The starting design is a 77-residue helical minibinder, modelled against the UPF0235 protein HA274_00240 from the TACK group.

Target sequence: MNLVETKDGTIMEVFVKPNQQQFKVALEGEEIVVFSTEEPAKNKANKEIIKELSRLFKTQVELASGATSREKKLAVKGLNKAETERIIRESGR

Starting design: SNEEEEEYEESMEELANEFAMFIFLAEYVLEYGSESDRRNVIRWIRSLIRRLEANGSPEARIMIRILRRYIRALLNQ

The predicted pose of the binder on its target:
């Protein structure tokens, strides 16, 4: 799982699949896959991802890099790698 | 048909913001990071260098030189 601990939390690398029927987070091998219901254009998918992941982690989530890419780095504030990993696994099916 | 299109061109503002973030991250990981953290940050910095090379501006060239120094430091851990 591609996580990097920071002073203020954890950065996670995700791969985004747009235009899905429902929002979810899954672990496919070592890759964190985010299923977005929005189109990839402009900020629609990014806004959904930040909003839904902030709800999932119950903390602030920010886009650290990859605004125009399916490969994104997201900063999860206040959680270490183990806490972040646990929540991702529990949200998977 | 294409469902996702990358933006035609990344702005220097976006590249500079990411550069600043990766410098702070690299410095933290050099002191406190695991081997896994260092590997991930090296991979992420290499990706940023490729995007800066595509930009080609004098500012981008300066950023590339700084980022390469951080890669060397991370590899020497």
């Amino acid at each position: 799982m591609n996580l990097v601990e920071t002073k203020d939390g954890t950065i996670m690398e995700v791969f985004v699949k747009p235009n899905q029927q429902q929002f979810k987070v899954a672990l496919e091998g070592e890759e964190i896959v985010v299923f977005s219901t929005e189109e990839p254009a402009k900020n629609k998918a990014n806004k959904e991802i930040i909003k839904e992941l902030s709800r999932l982690f119950k903390t602030q989530v920010e886009l650290a890099s990859g605004a125009t890419s399916r490969e994104k780095k997201l900063a999860v504030k206040g959680l270490n790698k183990a806490e972040t990993e646990r929540i991702i696994r529990e949200s998977g099916r | 048909s294409n469902e996702e299109e990358e933006e035609y061109e990344e702005s220097m503002e976006e590249l500079a913001n990411e550069f600043a973030m990766f410098i702070f991250l690299a410095e933290y990981v050099l002191e406190y990071g695991s081997e896994s953290d260092r590997r991930n940050v090296i991979r992420w910095i290499r990706s940023l260098i490729r995007r800066l090379e595509a930009n080609g501006s004098p500012e981008a060239r300066i950023m590339i030189r700084i980022l390469r120094r951080y890669i060397r430091a991370l590899l020497n851990q």

The binder's first helix lays Glu18, Met21, Leu25 and Tyr28 across target Ser65, Ala64, Ile11, Thr6 and Lys7. Its second helix gathers around target Val4, with Trp44 also reaching target Ile11, Glu13 and Lys73. All structures and binding effects here come from computation rather than measurement. Each mutant is compared with the baseline, the best design up to that point.

## Position 58

Consider p.Pro58Ala. Does it raise, lower or preserve binding? It is predicted to preserve it. Neither proline nor alanine keeps contact with the target from this spot in the binder's third helix, so the baseline stays.

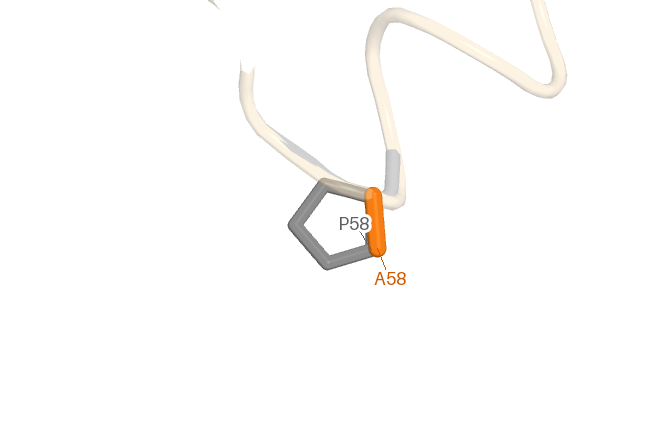
The p.Pro58Ala site has no target residue near enough to draw; in the close-ups, old side chains are gray, new ones orange and target residues blue. Dashes in these pictures mark polar contacts in a single prediction; the discussion ignores those that don't recur across predictions.

## Position 4

Is p.Glu4Ser positive, negative or null for affinity? Null, by prediction. The substitution removes a charge from the binder's N-terminal loop, but neither side chain engages the target steadily. It is not kept.

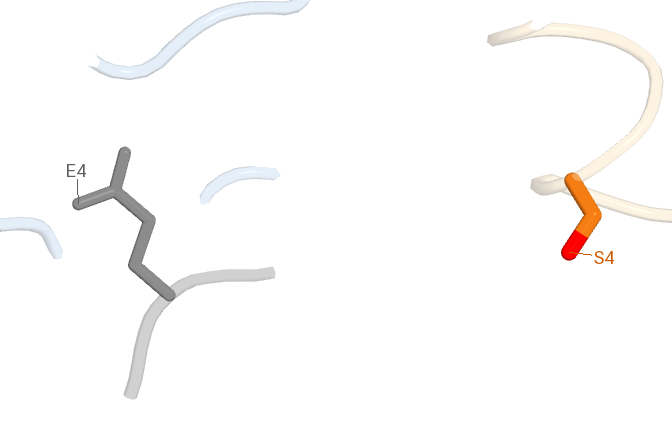
The p.Glu4Ser site, with the old binder overlaid on the new pose and no target residue nearby.

## Position 37

Would p.Asp37Val hurt the binder's grip? Yes, it is predicted to weaken binding greatly. Asp37, in the second helix, rests against target Val4, hydrogen-bonds to the backbone of target Glu5 and forms a salt bridge with target Lys81. Valine can supply neither polar interaction, which may be why the mutant cannot be placed reliably on the target. Aspartate stays.

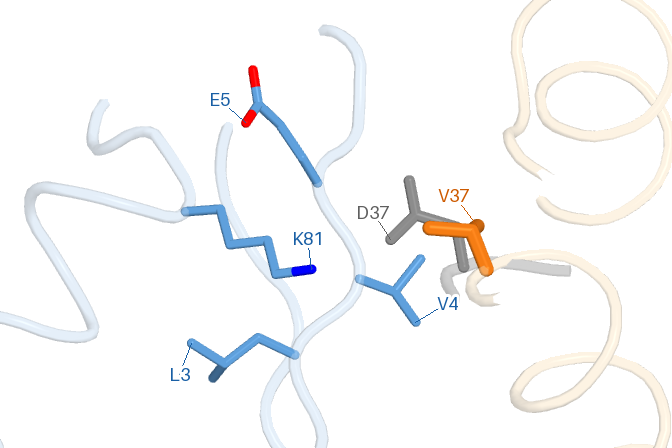
The p.Asp37Val substitution beside target Leu3, Val4, Glu5 and Lys81.

## Position 47

Is the p.Ser47Lys mutant a stronger or weaker binder than the baseline? Stronger, the prediction says. Serine in this second-helix position has no lasting target contact, whereas lysine reaches target Glu13 and Glu71 and forms salt bridges as the pose shifts. A long, positive side chain appears to suit this acidic patch. The mutant becomes the baseline.

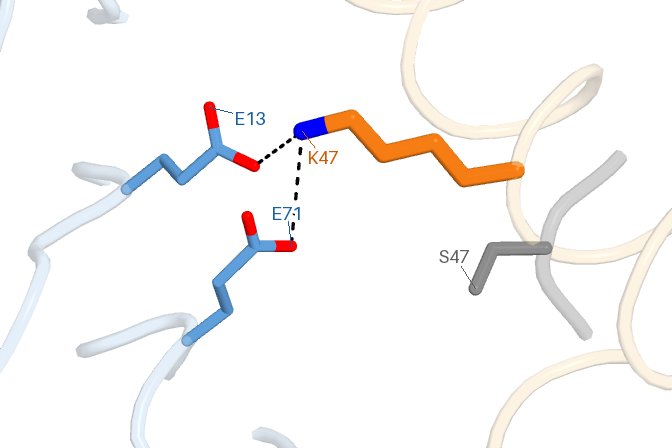
The p.Ser47Lys substitution with target Glu13 and Glu71.

## Position 47 again

What does p.Lys47Arg do to binding: raise, lower or preserve it? It lowers predicted binding. Arginine keeps the salt bridges to target Glu13 and Glu71, but also brings its charge close to target Lys73. Repulsion is a plausible cost of the larger, farther-reaching group, and lysine is retained.

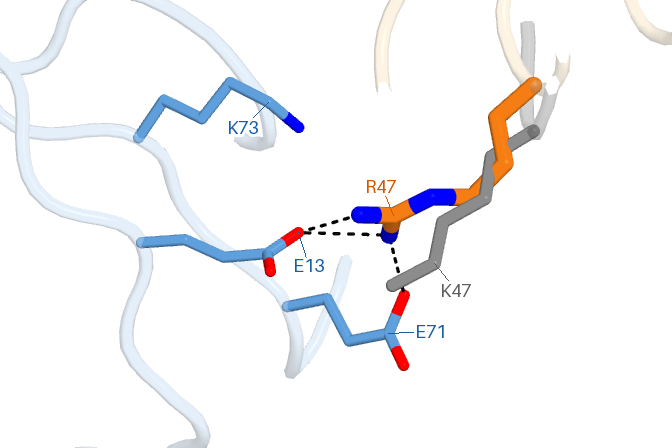
The p.Lys47Arg substitution with target Glu13, Glu71 and Lys73.

## Position 25

How does p.Leu25Ile rate for affinity? Negative, as computed. In the baseline, first-helix Leu25 lies against the hydrophobic Val4 and Ile11 of the target. Isoleucine meets target Thr6 instead, while binder Phe22 gains contact with target Lys73. Branching nearer the backbone may fit this surface less well, so leucine stays.

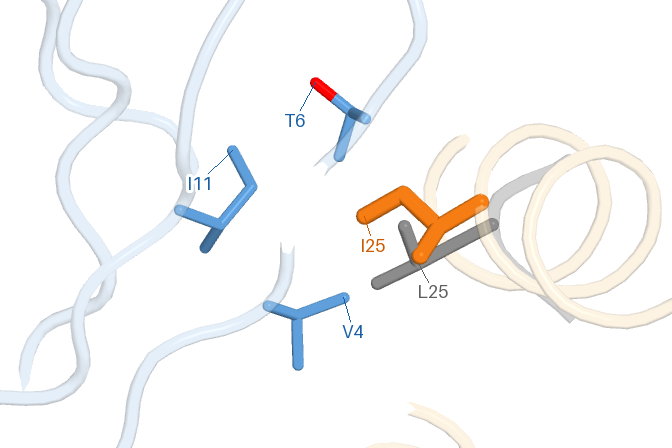
The p.Leu25Ile substitution with target Val4, Thr6 and Ile11.

## Position 21

Would p.Met21Leu hurt the binder's hold on the target? No, it is predicted to improve it. Both side chains sit against target Ala64, but their first-helix neighbours adjust. Binder Asn17 gains a hydrogen bond to the backbone of target Ala64, Glu18 gains one to target Ser65, and Phe22 settles against target Lys73. Binder Leu25 meanwhile loses its packing with target Val4 and Ile11.

The shorter, less flexible leucine may seat the helix better along this strand. The new baseline carries both Leu21 and Lys47.

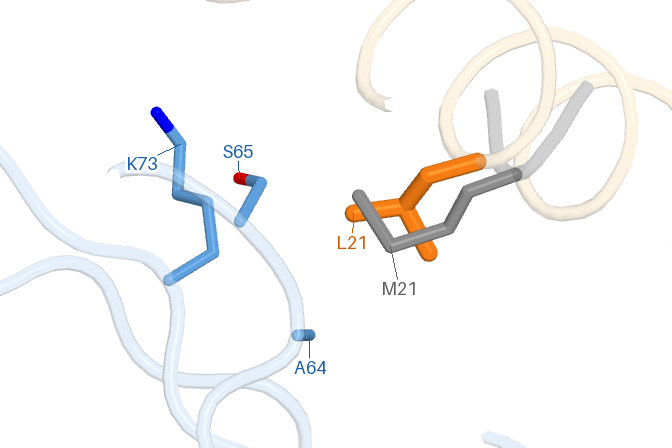
The p.Met21Leu substitution with target Ala64, Ser65 and Lys73.

## Position 37 again

Does p.Asp37Glu make a stronger or weaker binder? Weaker, in the model. Glutamate keeps aspartate's interactions with target Val4, Glu5 and Lys81 and adds packing against Lys81, while binder Trp44 picks up target Asn2. These contacts do not explain the decline, though the longer side chain may be harder to accommodate. Aspartate remains.

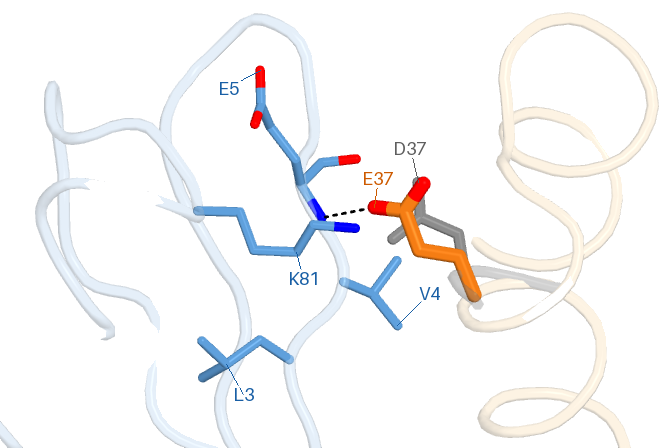
The p.Asp37Glu substitution with target Leu3, Val4, Glu5 and Lys81.

## Position 36

Consider p.Ser36Asp. Does binding rise, fall or hold? It is expected to hold. Ser36, in the second helix, only grazes target Lys81, and aspartate forms a salt bridge with it. That lysine already pairs with binder Asp37, so another acidic partner may add little. The baseline is unchanged.

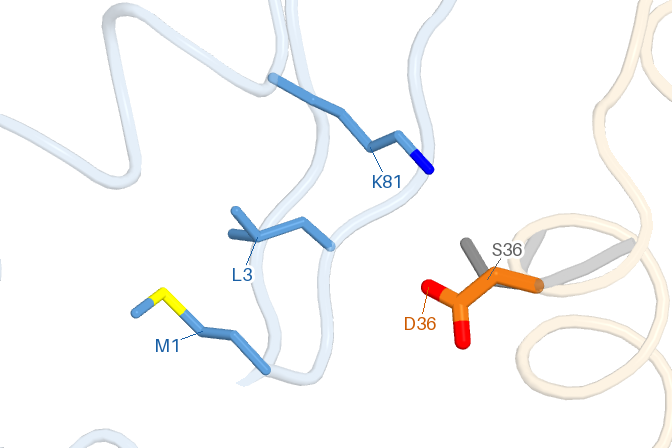
The p.Ser36Asp substitution with target Met1, Leu3 and Lys81.

## Position 25 again

Is p.Leu25Met positive, negative or null for affinity? Negative, by prediction. Leu25 now just brushes target Thr6 and Ile11, while methionine packs against both and against target Val4. Binder Tyr28 and Asn40 also gain packing with target Glu5 and Val4, respectively. The added contact leaves the decline unexplained, and leucine is kept.

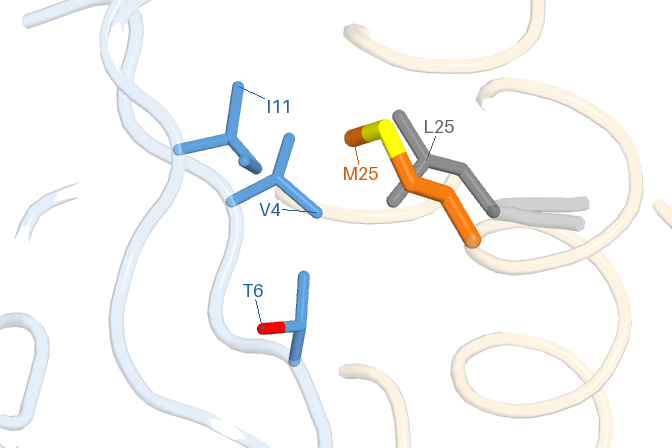
The p.Leu25Met substitution with target Val4, Thr6 and Ile11.

## Position 3

Would p.Glu3Leu loosen the binder's grip? No, predicted binding holds steady. This position in the N-terminal loop finds no stable partner on the target, whether it is charged or hydrophobic. The substitution is set aside.

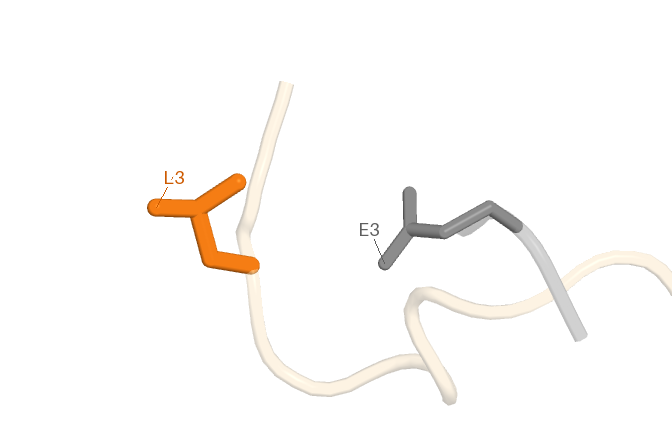
The p.Glu3Leu site, with the old binder overlaid on the new pose and no target residue nearby.

## Position 40

Is the p.Asn40Ile mutant stronger or weaker than the baseline? Neither, as it is predicted to be about on par. Second-helix Asn40 hydrogen-bonds to the backbone of target Leu3, while isoleucine packs against target Asn2 and Val4. The mutant also loses the polar links from binder Ser34 to target Lys81, Asp37 to the target Glu5 backbone, and Arg43 to target Glu13. New packing may offset those losses, and asparagine stays.

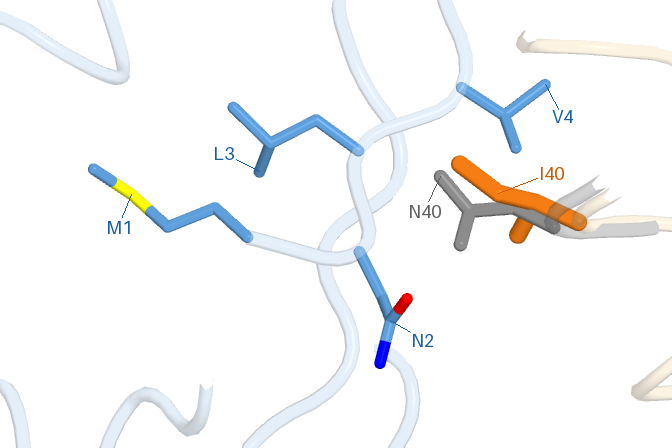
The p.Asn40Ile substitution with target Met1, Asn2, Leu3 and Val4.

## A return to position 37

Does p.Asp37Asn raise, lower or preserve binding? It lowers it, as computed. Asparagine still touches target Val4 and hydrogen-bonds to the backbone of target Glu5, but it has no charge for a salt bridge with target Lys81. Hydrogen bonds from binder Ser34 to target Lys81 and binder Trp44 to target Glu13 also disappear.

Taken with valine and glutamate, this suggests that both charge and length matter here. Aspartate is retained.

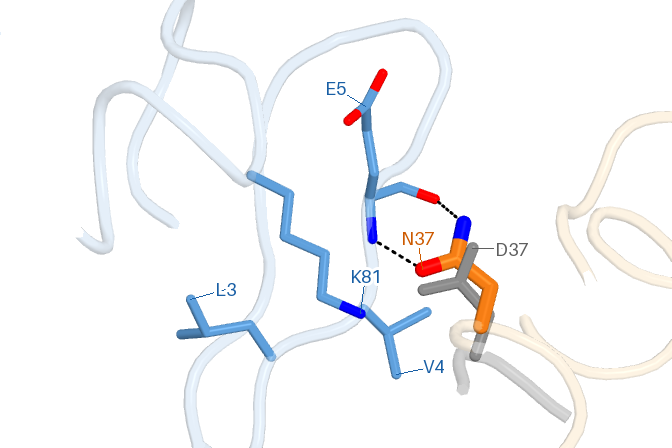
The p.Asp37Asn substitution with target Leu3, Val4, Glu5 and Lys81.

## Position 34

How does p.Ser34Thr rate for affinity? Null, in the model. In the loop before the binder's second helix, either hydroxyl hydrogen-bonds to target Lys81. Threonine's extra methyl group seems to matter little, and serine stays.

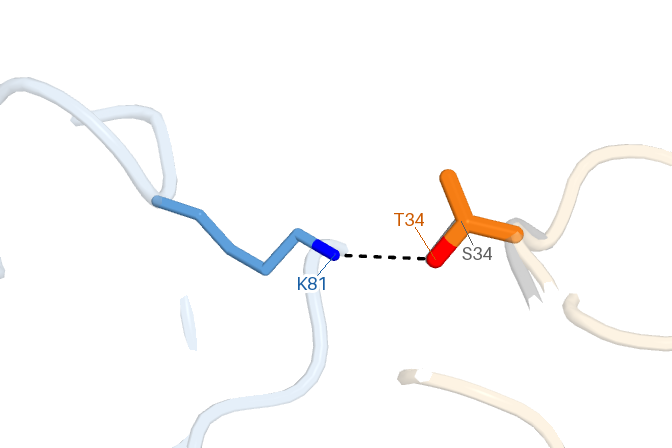
The p.Ser34Thr substitution with target Lys81.

## Position 5

Would p.Glu5Gly hurt the binder's grip? No, binding is expected to stay level. Binder Glu5, in the N-terminal loop, leans on target Thr68, and glycine gives up that contact. This meeting of loops apparently contributes little. The baseline stands.

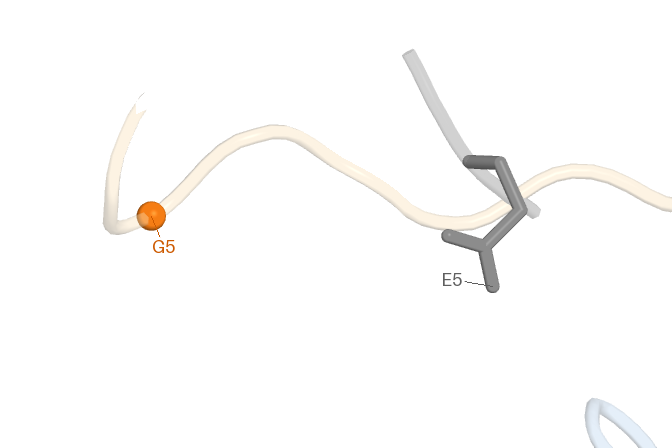
The p.Glu5Gly site, with the old binder overlaid on the new pose and no target residue nearby.

## Position 5 again

Is the p.Glu5Pro mutant a stronger or weaker binder? Neither, by prediction. Proline also drops the contact with target Thr68. Since flexible glycine and rigid proline fare alike, binding seems indifferent to this part of the loop. Glutamate remains.

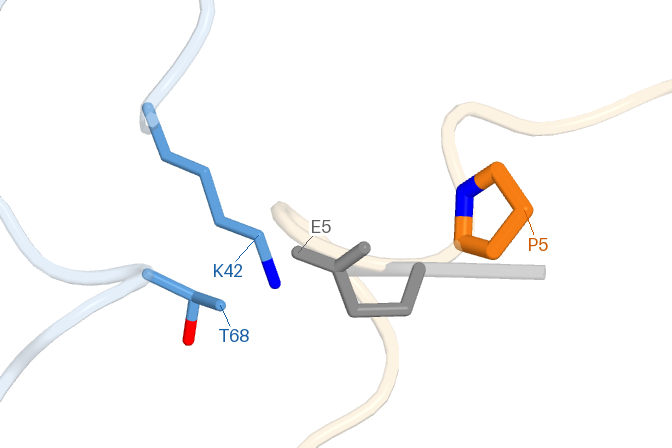
The p.Glu5Pro substitution with target Lys42 and Thr68.

## Position 41

Consider p.Val41Glu. Does it raise, lower or preserve binding? It is predicted to lower it sharply. Val41, in the second helix, makes a hydrophobic contact with target Val4, and the glutamate mutant yields no trustworthy bound arrangement. Pressing a charge against that nonpolar side chain is probably costly, so valine stays.

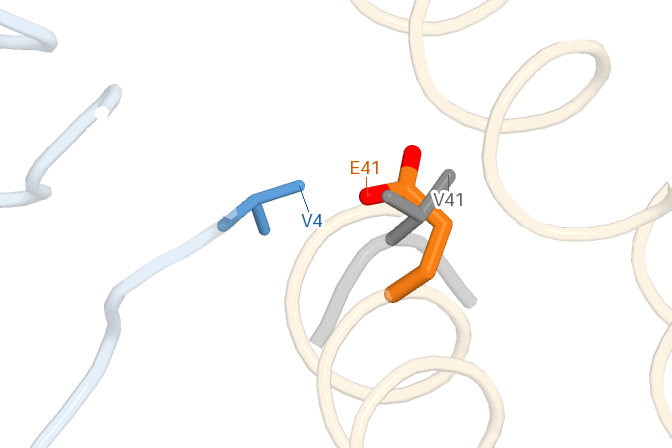
The p.Val41Glu substitution with target Val4.

## Position 22

Is p.Phe22Trp positive, negative or null for affinity? Strongly negative, as computed. Both rings lie against target Lys73. With tryptophan, however, binder Asn17 loses its hydrogen bond to the target Ala64 backbone, and binder Glu18 loses its hydrogen bond to target Ser65 and its salt bridge with target Lys73.

Binder Tyr8 gains packing with target Thr68, and Leu25 with target Val4 and Thr6, evidently without compensating. The larger ring may push the first helix out of position. Phenylalanine is kept.

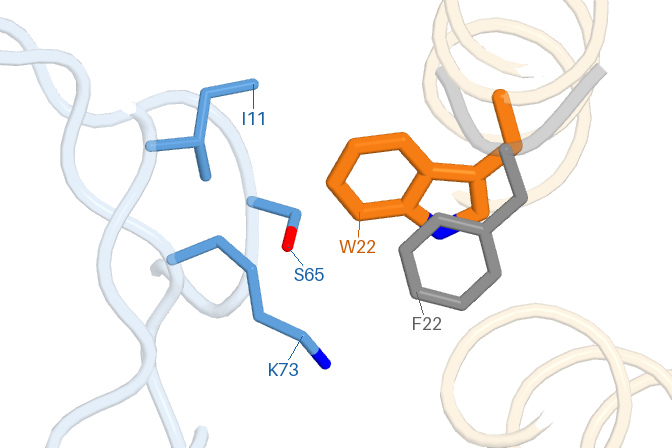
The p.Phe22Trp substitution with target Ile11, Ser65 and Lys73.

## What the target wants

The best design overall carries p.Met21Leu and p.Ser47Lys. It is predicted to bind far better than the starting design, and its interface is modelled with confidence.

Final design: SNEEEEEYEESMEELANEFALFIFLAEYVLEYGSESDRRNVIRWIRKLIRRLEANGSPEARIMIRILRRYIRALLNQ

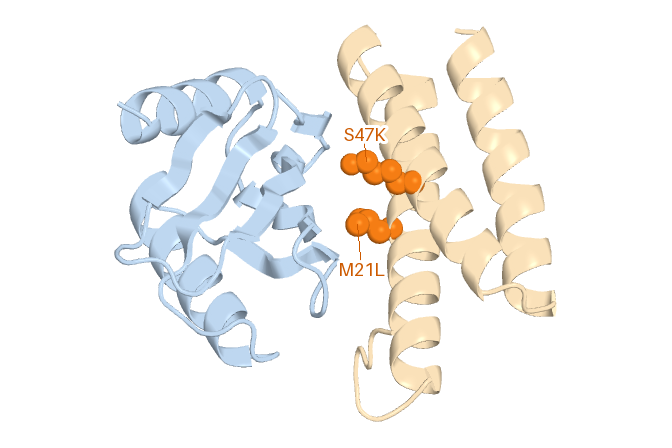
The final complex, with the target pale blue, the binder pale orange and the side chains changed from the start as orange spheres.

On the binder's second helix, the predictions favor a short acid at 37 for target Lys81 and the Glu5 backbone, a hydrophobic valine at 41 against target Val4, and lysine at 47 for target Glu13 and Glu71. Binder Trp44 spans the surface between these patches, and Arg43 also pairs with target Glu13, though neither was varied.

On the first helix, they favor leucine at 21 and 25 and phenylalanine at 22. In that arrangement, binder Glu14, Asn17 and Glu18 hydrogen-bond along target residues 64 to 67, and Tyr28 meets target Thr6 and Lys7.

The predictions argue most strongly against valine at binder position 37, glutamate at 41 and tryptophan at 22. They also disfavor lengthening or neutralizing Asp37, arginine at 47, and isoleucine or methionine at 25. The substitutions tried at 3, 4, 5, 34, 36, 40 and 58 make little computed difference, even where they add a contact.